User: An exposed phenylalanine sits amid the site I'm studying on archaeal adenylylsulfate kinase (CysC). How does my minibinder meet it?

Target: MPFAIWITGLPGSGKSTISKELAKNIGAEILRLDEFRKELVPNPKFTDEERTFIYTKLAEKGAKLSEKKNVIFDATDNLNIGRKKAKQLIKDFFVVQIECPIDICEERENKRTDKAGVQDIYNRARKGEIKIPGLNDKYIKEENPLIIINSDELTPIESAELISNKIRNI

Starting binder: MNEDNKEVVEEFKEFLKKVLSGEFSADSNPLHPDGEEYGGVKFTAETQNKFILERFKDFLSEEDLELAKKALEKLEK

This is the structural model for those sequences.
Amino acid sequence: MPFAIWITGLPGSGKSTISKELAKNIGAEILRLDEFRKELVPNPKFTDEERTFIYTKLAEKGAKLSEKKNVIFDATDNLNIGRKKAKQLIKDFFVVQIECPIDICEERENKRTDKAGVQDIYNRARKGEIKIPGLNDKYIKEENPLIIINSDELTPIESAELISNKIRNI
Amino acid sequence: MNEDNKEVVEEFKEFLKKVLSGEFSADSNPLHPDGEEYGGVKFTAETQNKFILERFKDFLSEEDLELAKKALEKLEK
């Protein structure tokens, strides 16, 4: 029976890189919130109603896919909307909590070179221009994670291996 | 229209049938039947209808747009 894993953590905590390595290890399709938002909602306005709608639909899509294949959700889910919905819909559903001190998350975001215009999110949040989970917006950590990964202490490959080993021992 | 948009539109058509038949009321929450509010937003039948009309109108037929407006009028009572 396929299973689904939700990887949650702050922006800059390593969710994407860990998700990619884990997908290689377990053979999974990755559902990324940012890509899904762009595909689902043609002109995103980033309102609370839109957030609720998008996370609900993401969980529903992952639930359908998990009937046939392993699924990884790559999304912060700062308000526990998607995880709660996914827990209702998916029998074999697990959450990985990425822990990373916010100062390190900020350093990682500031050093990203692949998209210069997006990279100032922590400074913009401190100015009140945007909201970032764990800084100026609420972040609800997973209450019952399968495993907690300290991404400031592990490489993405090491993190994915620990997660894979935990899954194998269920 | 991609598969995800198509699915939203098809679900919305079924939602409209339930509103117009009286199965859903303004206080119904078809996204969160347990009535839970996440992020301080209650996503009722009315707010869902308004959201789809505002954000997905280019994917709706003229007939479906008219049904959605009738359904919204019923929900706002």

Reply: That is target F53, surrounded by binder V8 from the first helix, L31 from the loop, and F51, I52 and F56 from the second helix. Salt bridges lie farther out. All structures here are computed, and each effect on binding is a model's judgment of the interface, not a measurement.

User: What does D4->L/V41->Y do to the binder?

Reply: It is predicted to boost binding and becomes the working design. In the first helix, D4 pairs with target K61 but sits near the like-charged E39. Leucine gives up that salt bridge and rests against target F36, E39 and L40, plausibly relieving repulsion. In the loop, tyrosine covers target D48 and E49, as valine does. Either substitution could be responsible.

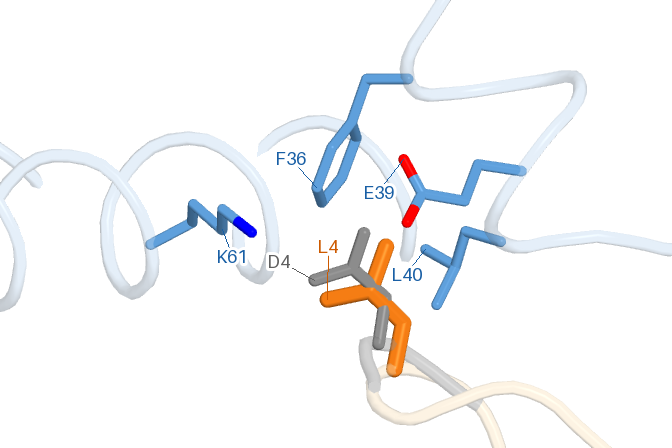
D4->L beside target F36, E39, L40 and K61, with the old side chain gray, the new one orange and target residues blue. Here and below, any dashes link polar atoms that lie close in one sampled model; the description keeps to bonds found in a majority of the models.

User: And L4->N/P33->D/F51->I?

Reply: This mutant is far less likely to bind, by the model, which cannot place it reliably. Binder P33 has no stable partner, but L4 covers a nonpolar patch and F51 lies against target E49, E50 and F53. Weakening that packing may be the cost.

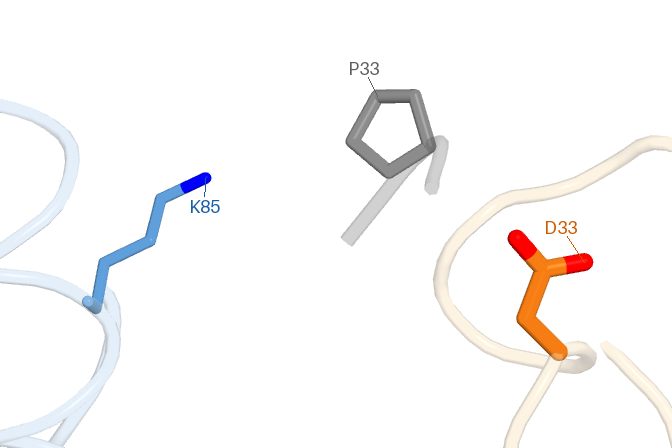
P33->D near target K85, overlaid on the working design's pose.

User: What about H32->V/Y41->V?

Reply: Predicted binding drops sharply, leaving the binder's position uncertain. Valine cannot make the hydrogen bond from binder H32 to target T56. The starting design tolerates valine at 41, which casts suspicion on position 32 without isolating it.

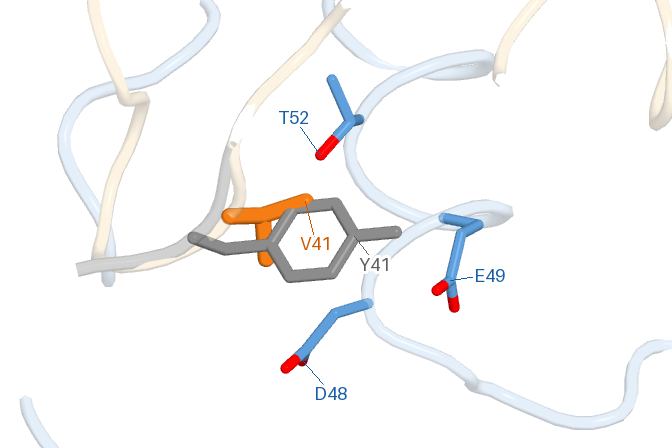
Y41->V beside target D48, E49 and T52.

User: How does L4->F/Y38->K fare?

Reply: It is predicted to diminish binding greatly, and no dependable arrangement emerges. Phenylalanine may crowd the patch around target F36, while lysine replaces a loop ring lying on target I81 and K84 with a charge that K84 could repel.

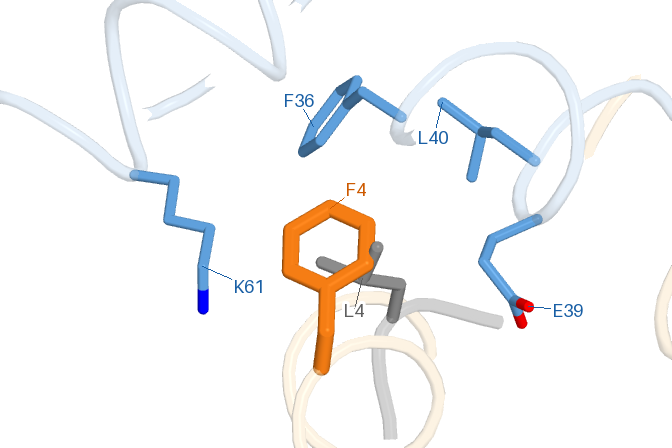
L4->F beside target F36, E39, L40 and K61.

User: And Y41->R/R55->K?

Reply: By the model, binding becomes much less likely. Binder R41 pairs with target D48 but approaches the positive target R51. In the second helix, lysine touches target V41 while losing arginine's salt bridge to target E50 and packing against K45. Charge alone may not suffice at 55.

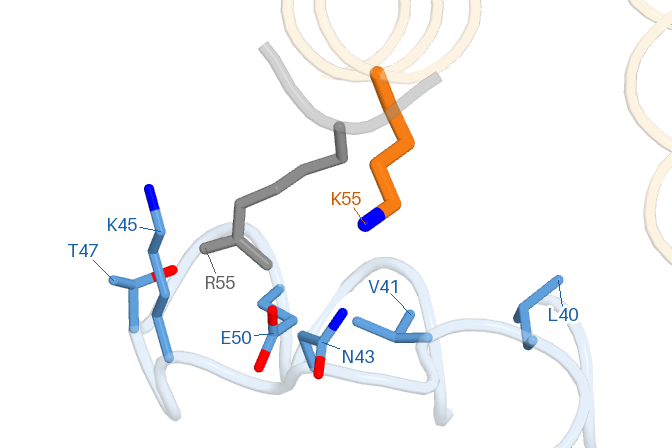
R55->K among target V41, K45, T47 and E50.

User: What happens with N5->Q/F56->Y?

Reply: The pair is predicted to boost binding, and both are carried forward. In the working design, N5 only grazes target E39 and L40, whereas the longer glutamine hydrogen-bonds to the E39 backbone. Tyrosine keeps phenylalanine's contact with target P42, loses that with F53, and bonds to the L40 backbone. Both seem to suit this stretch of exposed backbone.

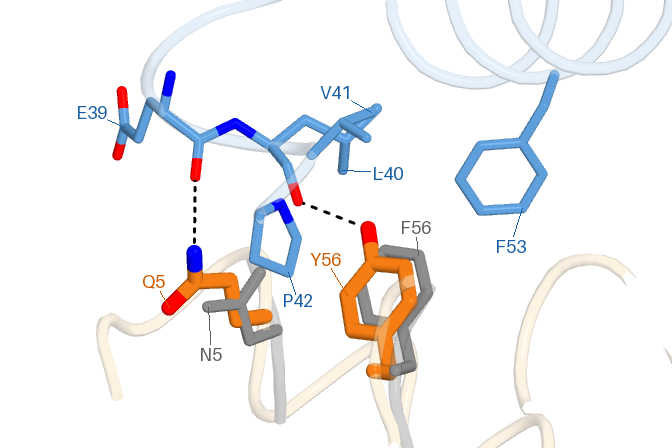
F56->Y and N5->Q near target E39, L40, P42 and F53.

User: And L31->F/F43->W/Y56->D?

Reply: The model rates this mutant far less likely to bind and finds no convincing placement. Binder L31 fits against target T52 and F53, and binder F43 against target E49 and T52, so larger loop residues may not fit. Aspartate also removes the ring and hydroxyl that Y56 uses.

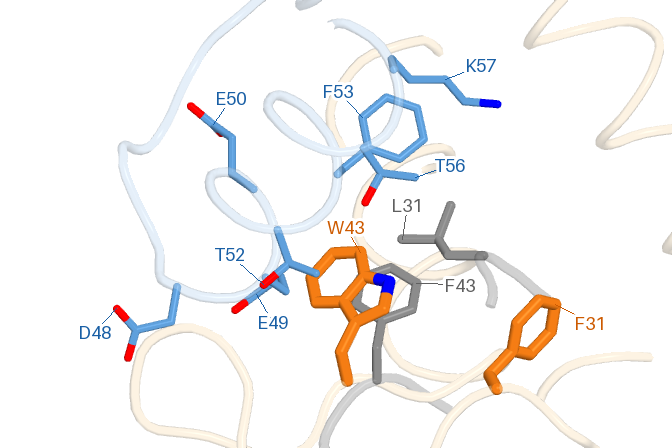
F43->W and L31->F near target E49, T52 and F53, overlaid on the working design's pose.

User: What does D34->N/F51->W do?

Reply: It is predicted to diminish binding severely. Asparagine loses the loop's hydrogen bond to target Q88. Tryptophan keeps phenylalanine's partners and adds target V41, but binder R55 loses its contacts with target V41 and T47, suggesting that the larger ring displaces its neighbor.

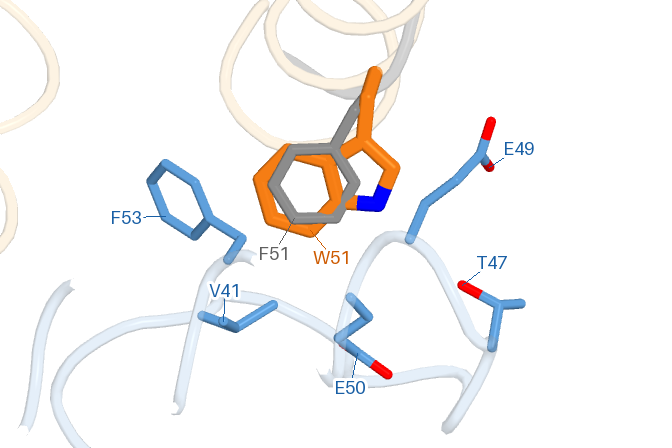
F51->W among target V41, T47, E49, E50 and F53.

User: How about H32->Q/F51->L?

Reply: Predicted binding is essentially unchanged, so the working design stays. Glutamine trades histidine's hydrogen bond to target T56 for bonds to K85 and Q88. Leucine lets go of target E49 but still covers E50 and F53. Both may be tolerated, or their effects may cancel.

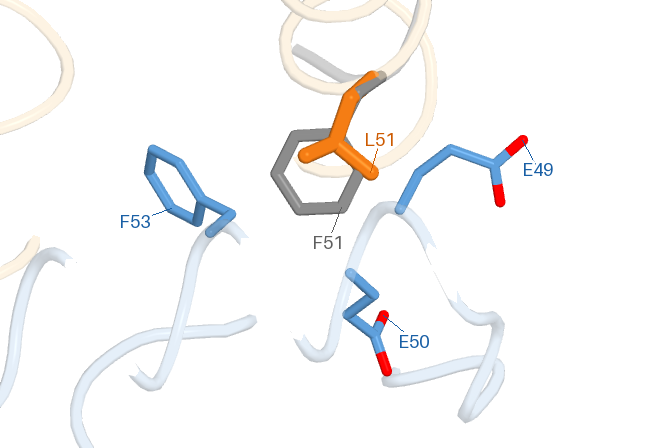
F51->L beside target E49, E50 and F53.

User: And Q5->M/E54->R?

Reply: This mutant is less likely to bind, by the model. Methionine exchanges the bond to target E39's backbone for packing against L40 and P42. Binder E54 only brushes target K45, and arginine finds no lasting partner, perhaps because that lysine repels it.

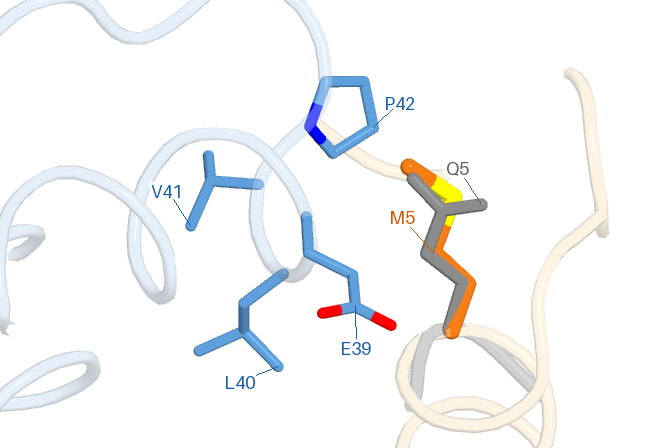
Q5->M near target E39, L40 and P42.

User: What about Q5->D/E37->D/R55->Y?

Reply: A steep loss of binding is predicted, with no trustworthy complex. Aspartate at 5 brings negative charge toward target E39, and tyrosine cannot reproduce arginine's salt bridge to target E50. Binder E37 holds target K84 through its backbone, so shortening that side chain may matter less.

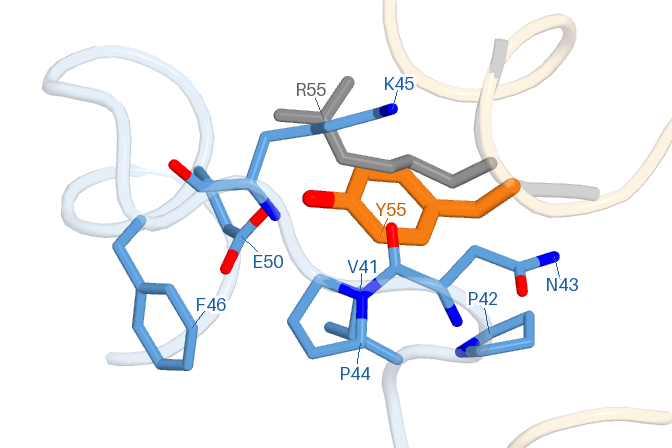
R55->Y near target V41, N43, K45 and E50, overlaid on the working design's pose.

User: And N2->F/L4->R?

Reply: Together they are predicted to diminish binding greatly. Arginine gains a salt bridge to target E39 but sits near the positive K61. Phenylalanine, near the binder's N-terminus, touches target E39 without asparagine's bond to its backbone. Binder Q5 and H32 also lose hydrogen bonds, which suggests wider disruption.

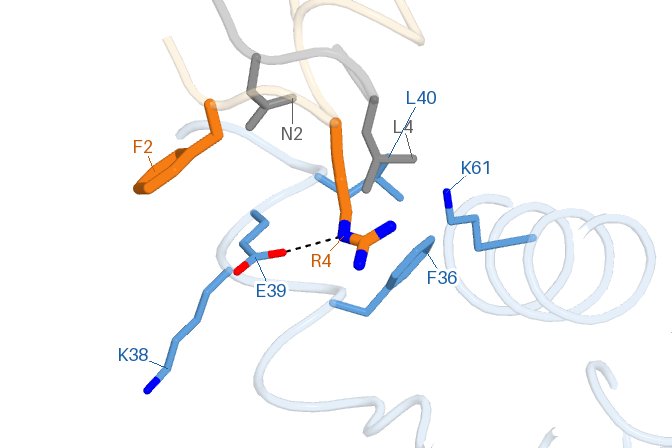
L4->R and N2->F near target F36, E39, L40 and K61.

User: What comes of V8->S/F51->M?

Reply: Binding is far less likely, by the model, and the docking is unresolved. Both original residues touch target F53. Since leucine at 51 appears tolerable, the small polar serine is a reasonable suspect, though methionine may contribute.

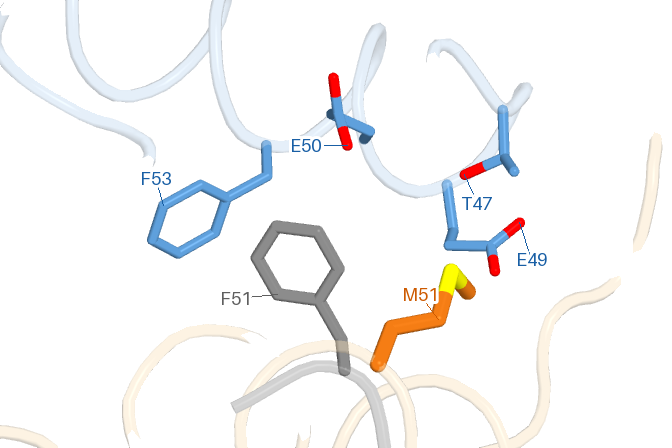
F51->M near target E49, E50 and F53, overlaid on the working design's pose.

User: And L31->Y/E37->Q/F59->L?

Reply: This combination is predicted to diminish binding markedly. Each position loosens its hold on the target: 31 on T52 and F53, 37 on K84, and 59, in the second helix, on P42. Tyrosine may be too bulky and leucine too short. The loop's hydrogen bonds to target T56 and Q88 also disappear.

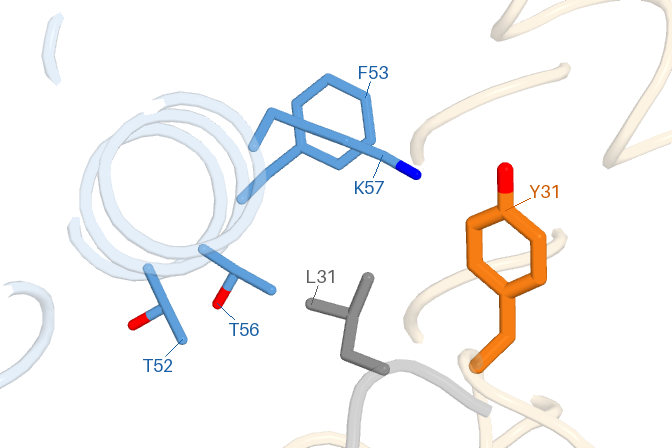
L31->Y beside target T52, F53, T56 and K57.

User: How does P33->E/Q48->L/E54->D fare?

Reply: It is more likely to bind, by the model, and becomes the working design. In the second helix, leucine settles against target F53, which glutamine hardly reaches, and aspartate turns a glancing contact with target K45 into a salt bridge. In the loop, E33 only skims target Q88, and binder D34 loses its bond there. The helix substitutions look the likelier contributors, but none is tested alone.

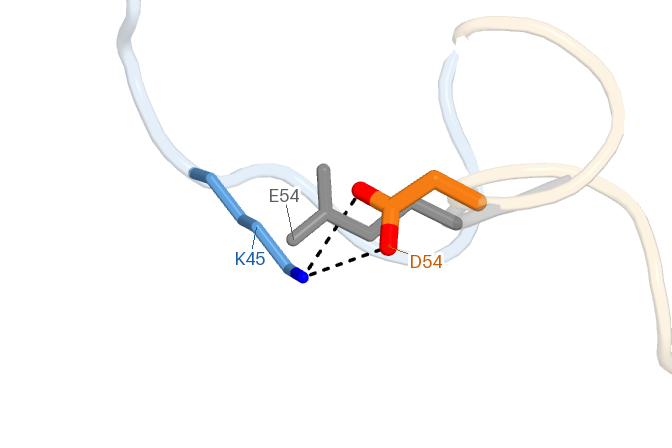
E54->D beside target K45.

User: And N2->R/Y56->S?

Reply: Predicted binding falls heavily, without a reliable bound arrangement. Serine is probably too short to replace Y56, which here bonds to target L40's backbone and touches P42 and F53. Arginine may also disturb the bond from binder N2 to target E39.

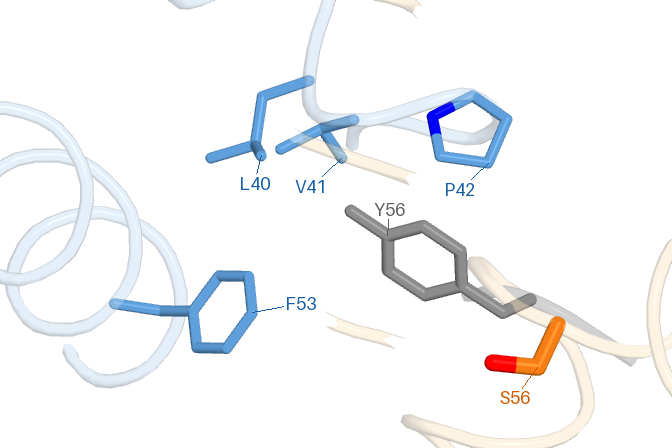
Y56->S near target L40, P42 and F53, overlaid on the working design's pose.

User: Which design comes out best?

Reply: The one carrying D4->L/N5->Q/P33->E/V41->Y/Q48->L/E54->D/F56->Y. By the model, it is far more likely to bind than the start, and its interface is confidently predicted.

Final binder: MNELQKEVVEEFKEFLKKVLSGEFSADSNPLHEDGEEYGGYKFTAETLNKFILDRYKDFLSEEDLELAKKALEKLEK

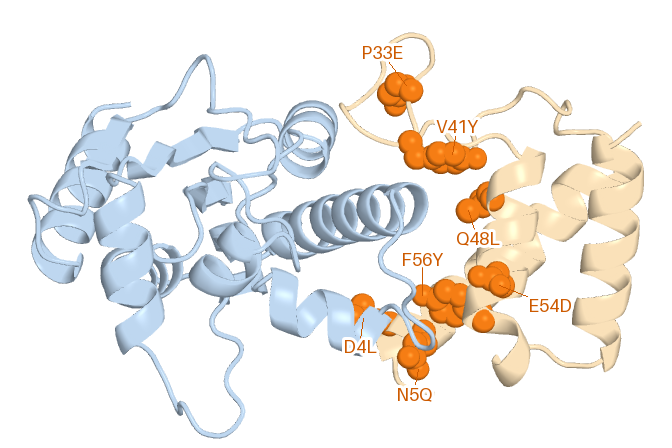
The final complex, with the target pale blue, the binder pale orange and side chains that differ from the start as orange spheres.

User: What does this target want from a binder?

Reply: The predictions favor a nonpolar shell around target F53, built from binder V8, L31, F43, L48, F51, I52 and Y56. Nearby, they favor leucine at 4 against target F36, and aromatic rings at 38, 41 and 59 against target I81, D48 and P42, respectively.

At the rim, they favor hydrogen-bond donors that reach the backbone of target E39 and L40, supplied by binder N2, Q5 and Y56. Charges should be complementary, with binder D54 facing target K45 and binder R55 facing target E50.

Because substitutions come in groups, the cautions are inferences. The predictions argue against larger rings at 31, 43 and 51, small polar residues at 8 and 56, charge at 4 between target E39 and K61, and replacing binder R55.